# Interface mutations in an antibody Fv against a LuxR-type protein

The target was an HTH luxR-type domain-containing protein from Paracoccaceae.

Target sequence: MTALPPNAFTAHGSMGLHVMAAMAHFGTSRLSEREAEVAQLILQGHSSKVIARMLGNSPETVKVFRKRIHTKLGLATSAELFSLFLAALCAAPHGSTDDPLIHLN

Starting Fv, with heavy (HC) and light (LC) chains each numbered sequentially: VH: QVQLLESGAVLARPGTSVKISCKASGFPSPDAFIHWVKQRPGQGLEWIGGNYQLKGLTMYDPKFQGRVTITADTSTSTVFMELSSLRSEDTAVYYCARNEDDSFAYWGQGTLVTVSS VL: DIQMTQSPSSLSASVGDRVTITCKASQDIVNSLSWYQQKPEKAPKSLIYYADKLVDGVPSRFSGSGSGTDYTLTISSLQPEDFATYYCLQNFERPPTFGGGTKVEIK

All structures, and the effect of every mutation, were predicted computationally rather than measured.

## The LC CDR3 loop

The first variant changed LC F to M at position 92, and the predicted outcome for target engagement was an improvement. The phenylalanine had rested against target T61, V64, F65 and R68. Methionine kept V64, F65 and a backbone hydrogen bond to target R34, so a flexible nonpolar chain may have fitted this helical surface better despite touching less of it. This variant became the current lead.

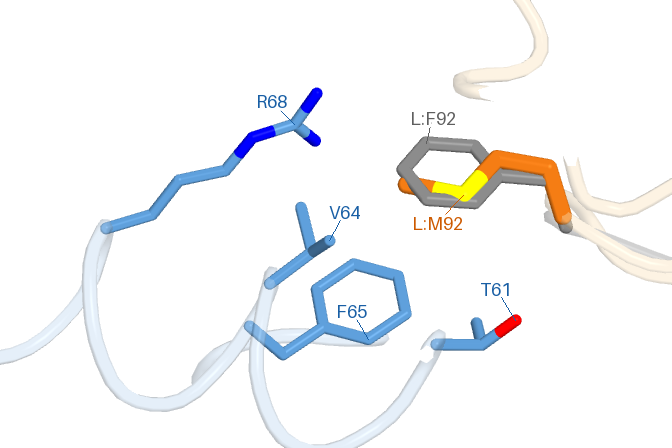
LC F to M at position 92, with the old side chain in gray, the new one in orange and target T61, V64, F65 and R68 in blue. The close-ups each come from a single predicted structure, whose polar contacts are dashed; the description keeps to bonds found in a majority of the models.

Relative to the current lead, LC R to F at position 94 made the Fv a poorer predicted binder. Arginine had formed a salt bridge with target E37, although it lay near the like charge of target R34. Phenylalanine packed against R34, but the bridge disappeared, as did the backbone hydrogen bond from LC M92. The charge pair was probably worth more than relief from repulsion.

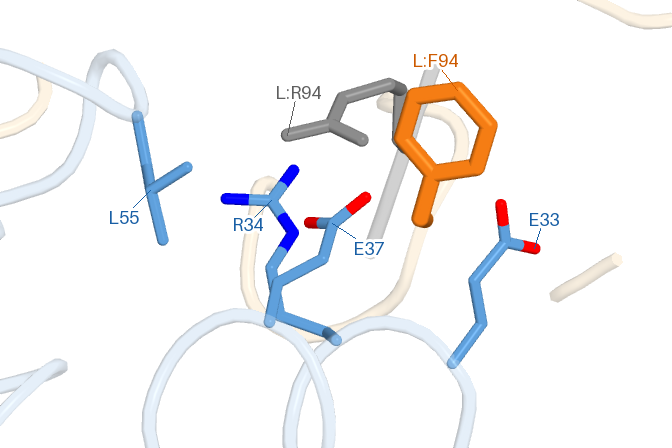
LC R to F at position 94, beside target E33, R34, E37 and L55.

## HC CDR3 and the surrounding loops

With HC D to L at position 101, predicted affinity stayed about where it was, and the lead was retained. Aspartate had made a backbone-to-backbone hydrogen bond with target S58, whereas leucine found no lasting contact. That bond therefore appeared dispensable.

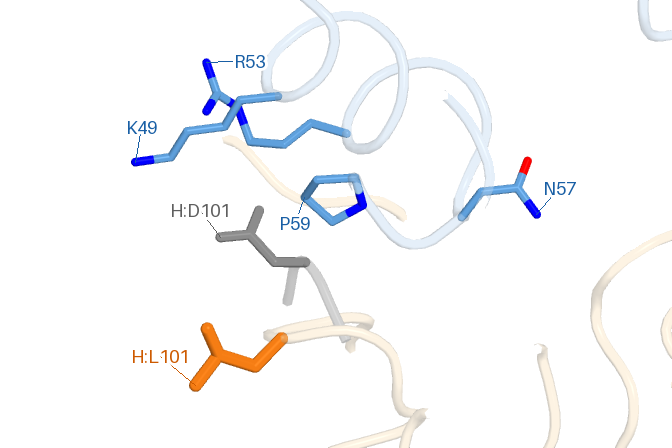
HC D to L at position 101, with target K49, R53, N57 and P59.

For HC D to F at position 101 together with LC S to L at position 32, the computed change in binding was a large decrease. The original residues had hydrogen-bonded to target S58 and T61, respectively, and the variant could not be placed reliably on the target. Leucine cannot replace the serine's hydrogen bond, but the new aromatic ring could also have been responsible.

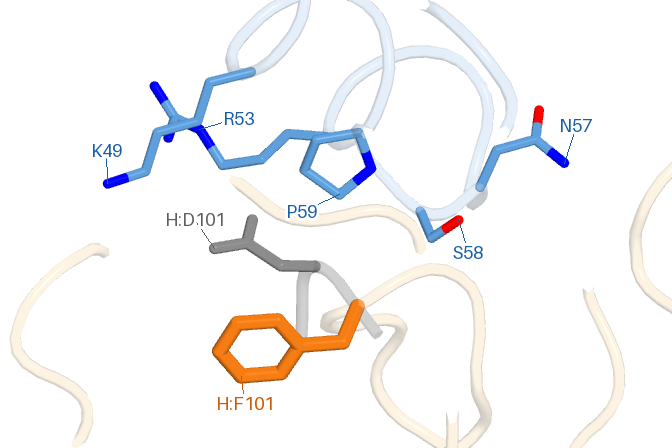
HC D to F at position 101, overlaid on the earlier design's pose, with target K49, R53, N57, S58 and P59.

The predicted outcome of HC Y to N at position 52, in CDR2, was a large loss of engagement. Tyrosine had lain against target R53 and M54, while asparagine hydrogen-bonded to the M54 backbone. HC D102 gained bonds to target N57 and S58, but HC M59 lost target L55 and LC S32 lost target T61. The new polar contacts apparently could not replace the aromatic packing and the arrangement it supported.

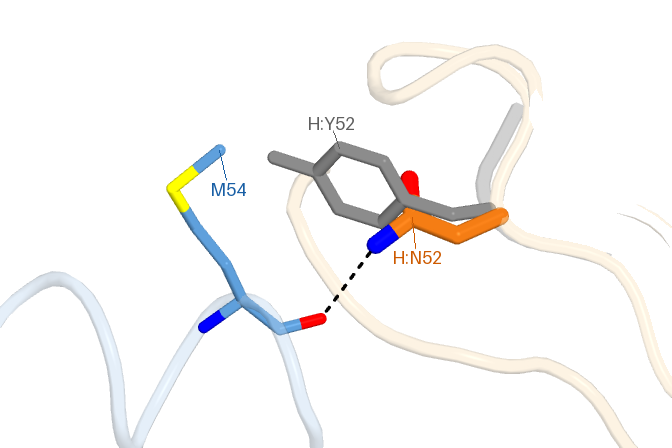
HC Y to N at position 52 near target M54, with the old binder overlaid on the new pose.

Compared with the current lead, HC N to F at position 99 plus LC R to N at position 94 gave a far poorer predicted binder. HC N99 had touched target G56 and hydrogen-bonded to the N57 backbone, while LC R94 had paired with target E37. No dependable pose emerged. Both mutations removed groups used in polar contacts, and their effects could not be separated.

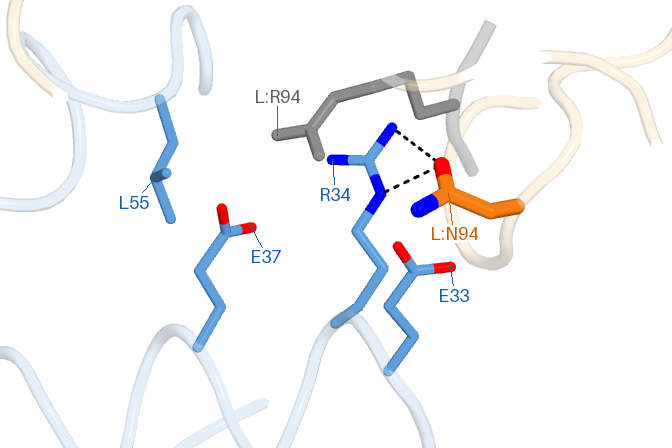
LC R to N at position 94, with target E33, R34, E37 and L55.

With LC S to Y at position 32 and LC R to H at position 94, modelled affinity fell sharply. The old side chains had supplied the hydrogen bond to target T61 and the salt bridge to target E37, and the new binding mode was uncertain. Tyrosine may have been too bulky, or histidine too short and weakly charged, or both.

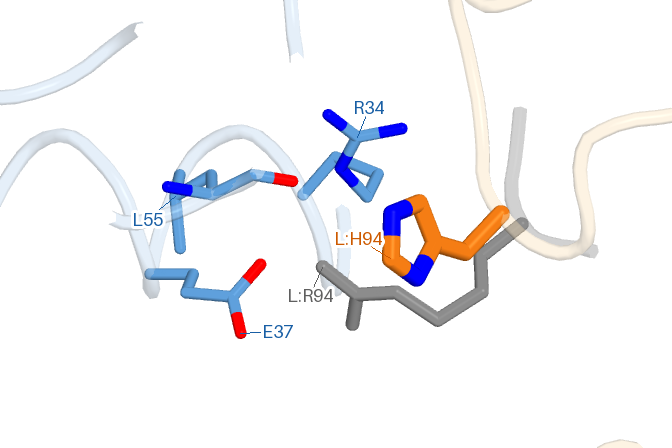
LC R to H at position 94, superimposed on the earlier design's pose, with target R34, E37 and L55.

HC H to Y at position 35, in CDR1, brought a large decrease in predicted binding. Histidine had only grazed target G56, yet the tyrosine variant had no convincing placement. So light a contact did not explain the loss, although a larger ring might have crowded the target loop or disturbed the Fv's own packing.

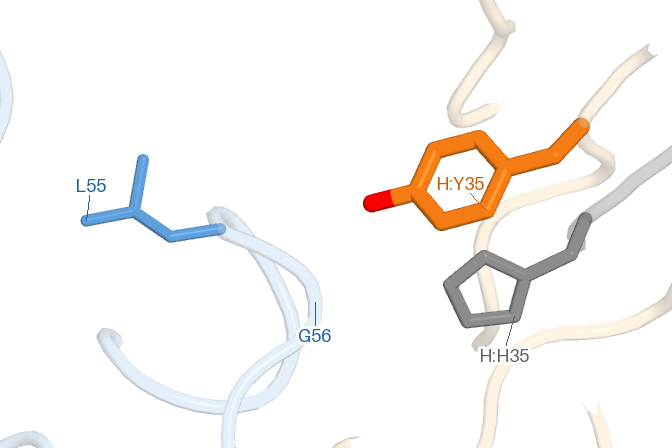
HC H to Y at position 35, next to target L55 and G56.

For LC M to E at position 92, the expected outcome for engagement was a large loss. Methionine had packed against target V64 and F65, whereas glutamate yielded no trustworthy complex. Since phenylalanine and methionine had both been accommodated, the likely cost was placing a charge against a hydrophobic patch.

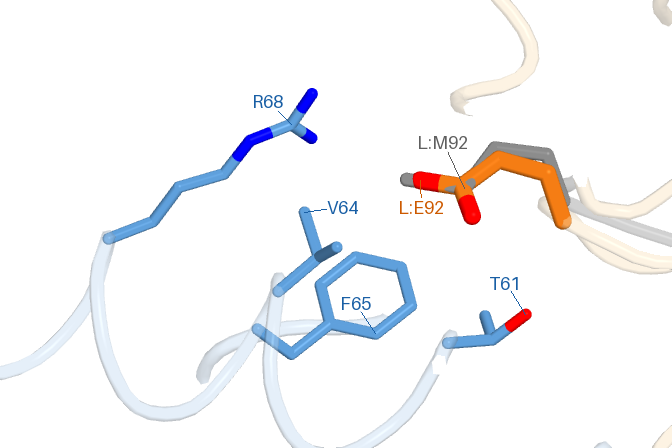
LC M to E at position 92, overlaid on the earlier design's pose, with target T61, V64, F65 and R68.

Against the current lead, HC N to Q at position 99 with HC D to L at position 102 made a much weaker predicted binder. HC N99 had engaged target G56 and N57, and HC D102 had just brushed target S58. The variant's pose was unresolved. Glutamine's extra length may have spoiled the hydrogen bond to the target backbone, but the leucine could not be excluded as a cause.

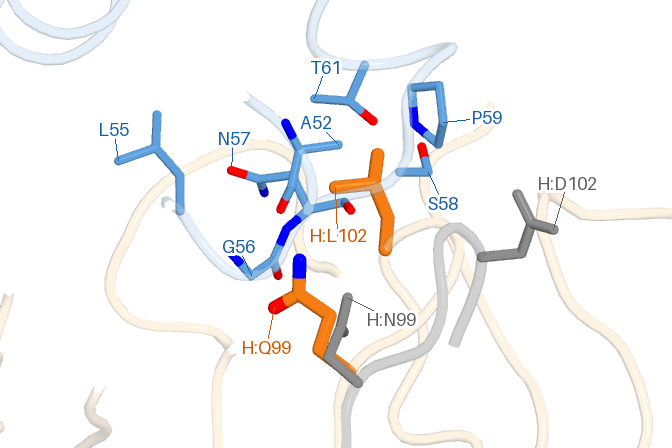
HC N to Q at position 99 and D to L at position 102, overlaid on the earlier design's pose, with target residues including G56, N57 and S58.

## HC CDR2 and contacts around the target loop

With HC K to S at position 55 and LC S to D at position 32, predicted affinity rose. HC S55 gave up the lysine's packing against target M54, LC D32 preserved the hydrogen bond to target T61, and LC M92 gained contact with T61. Aspartate may have been a better partner for the threonine hydroxyl, or removing the lysine may have helped. Both mutations were carried into the new lead.

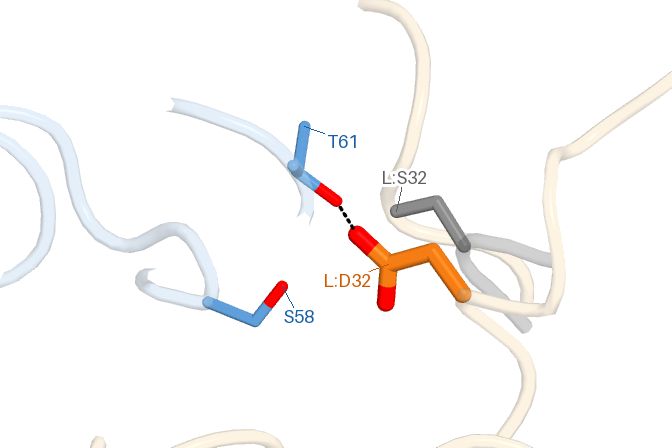
LC S to D at position 32, beside target S58 and T61.

HC L to K at position 57 produced essentially no change in computed binding, and the lead stood. Leucine had contacted target M54, whereas lysine lay against target L55 and formed a salt bridge with E37. The new interactions may only have offset the lost packing and the cost of desolvating a charge.

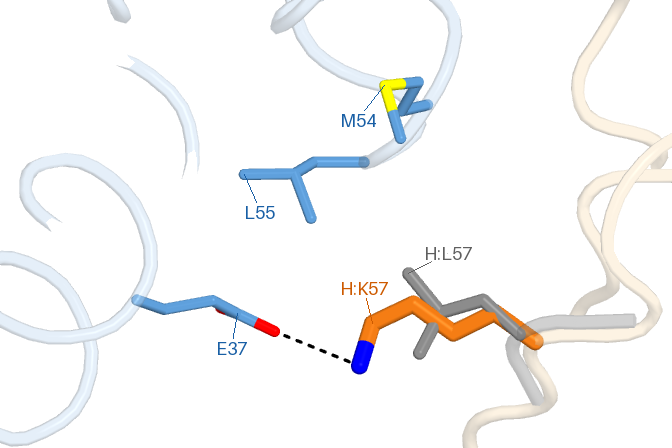
HC L to K at position 57, with target E37, M54 and L55.

The modelled outcome of LC N to D at position 91 was a large loss of engagement. Asparagine had hydrogen-bonded to the backbone of target G56 and, through both its own backbone and side chain, to target N57. The aspartate variant could not be positioned with confidence. Although similar in size, its side chain cannot donate a hydrogen bond, which probably made it a poor partner for a backbone carbonyl.

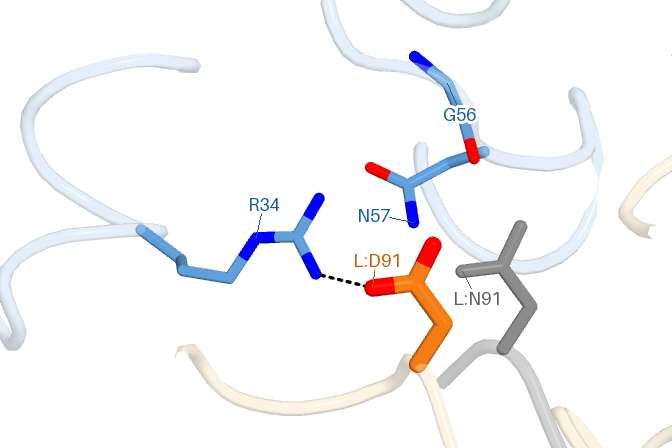
LC N to D at position 91, with target R34, G56 and N57.

Relative to the current lead, HC L to K at position 57 combined with HC D to H at position 102 made a better predicted binder. Lysine again exchanged target M54 for E37 and L55. Histidine made no persistent contact where aspartate had skimmed target S58, and LC N91 lost its side-chain bond to target N57. Because the lysine alone had been neutral, the gain appeared to require the histidine, by itself or in combination, though the contacts did not show why. This variant became the lead.

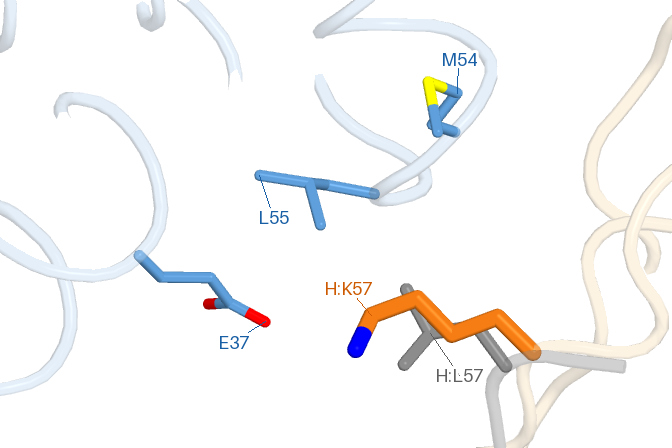
HC L to K at position 57, near target E37, M54 and L55.

## The CDR1 loops and LC CDR3

With HC F to V at position 33 and LC R to K at position 94, expected affinity fell steeply. Phenylalanine had covered target M54, L55 and G56, while valine scarcely reached target R53 and G56. Lysine kept the arginine's salt bridge to target E37 and its packing against R34. The pose shifted: HC Y52 and HC L54 gained packing, but HC D31 lost its salt bridge to target R53 and HC H35 left target G56. Loss of the ring was a plausible cause, although neither mutation was tested alone.

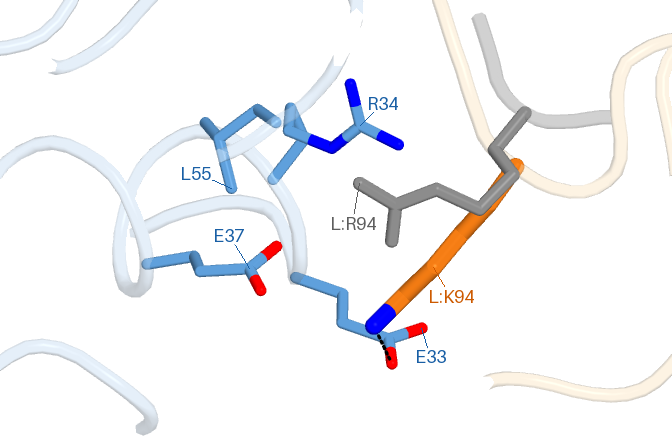
LC R to K at position 94, with target E33, R34, E37 and L55.

Reverting LC D to S at position 32 gave no appreciable change in predicted binding, so the lead kept aspartate. Serine retained the hydrogen bond to target T61 and also packed against it, while LC M92 lost T61 and HC F33 lost target M54. The charge thus seemed unnecessary, suggesting that HC S55 had contributed to the earlier paired gain, although the background had since changed.

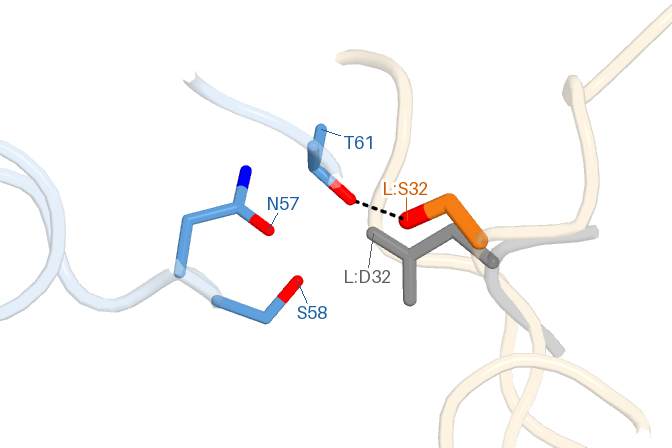
LC D to S at position 32, with target N57, S58 and T61.

## The interface as a whole

The best design carried HC K to S at position 55, L to K at position 57 and D to H at position 102, with LC S to D at position 32 and F to M at position 92. It was predicted to bind far better than the starting Fv, and its interface was modelled with moderate confidence.

Best design: VH: QVQLLESGAVLARPGTSVKISCKASGFPSPDAFIHWVKQRPGQGLEWIGGNYQLSGKTMYDPKFQGRVTITADTSTSTVFMELSSLRSEDTAVYYCARNEDHSFAYWGQGTLVTVSS VL: DIQMTQSPSSLSASVGDRVTITCKASQDIVNDLSWYQQKPEKAPKSLIYYADKLVDGVPSRFSGSGSGTDYTLTISSLQPEDFATYYCLQNMERPPTFGGGTKVEIK

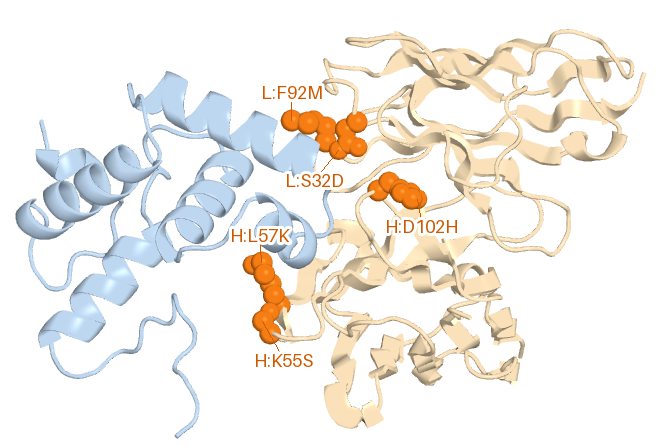
The whole complex, with the target in pale blue, the binder in pale orange and side chains that differ from the start as orange spheres.

The predictions favored aromatic side chains over target R53 to G56, supplied by HC Y52 and probably HC F33, alongside the HC D31 salt bridge. At target G56 and N57 they favored short, neutral amides: LC N91 and, less certainly, HC N99. Target V64 and F65 suited a flexible nonpolar residue at LC position 92, target T61 a small polar one at LC position 32, and target E37 a positive partner at LC position 94, where every variant lacking arginine fared worse.

Room for change lay at HC positions 55, 57, 101 and 102, where added contacts were a poor guide to predicted gain. The predictions argued against acidic residues at LC positions 91 and 92, removing the ring at HC position 52 and enlarging HC H35. On the weaker evidence of paired mutations, they also disfavored shrinking HC F33 and adding bulk at LC position 32 or HC position 99.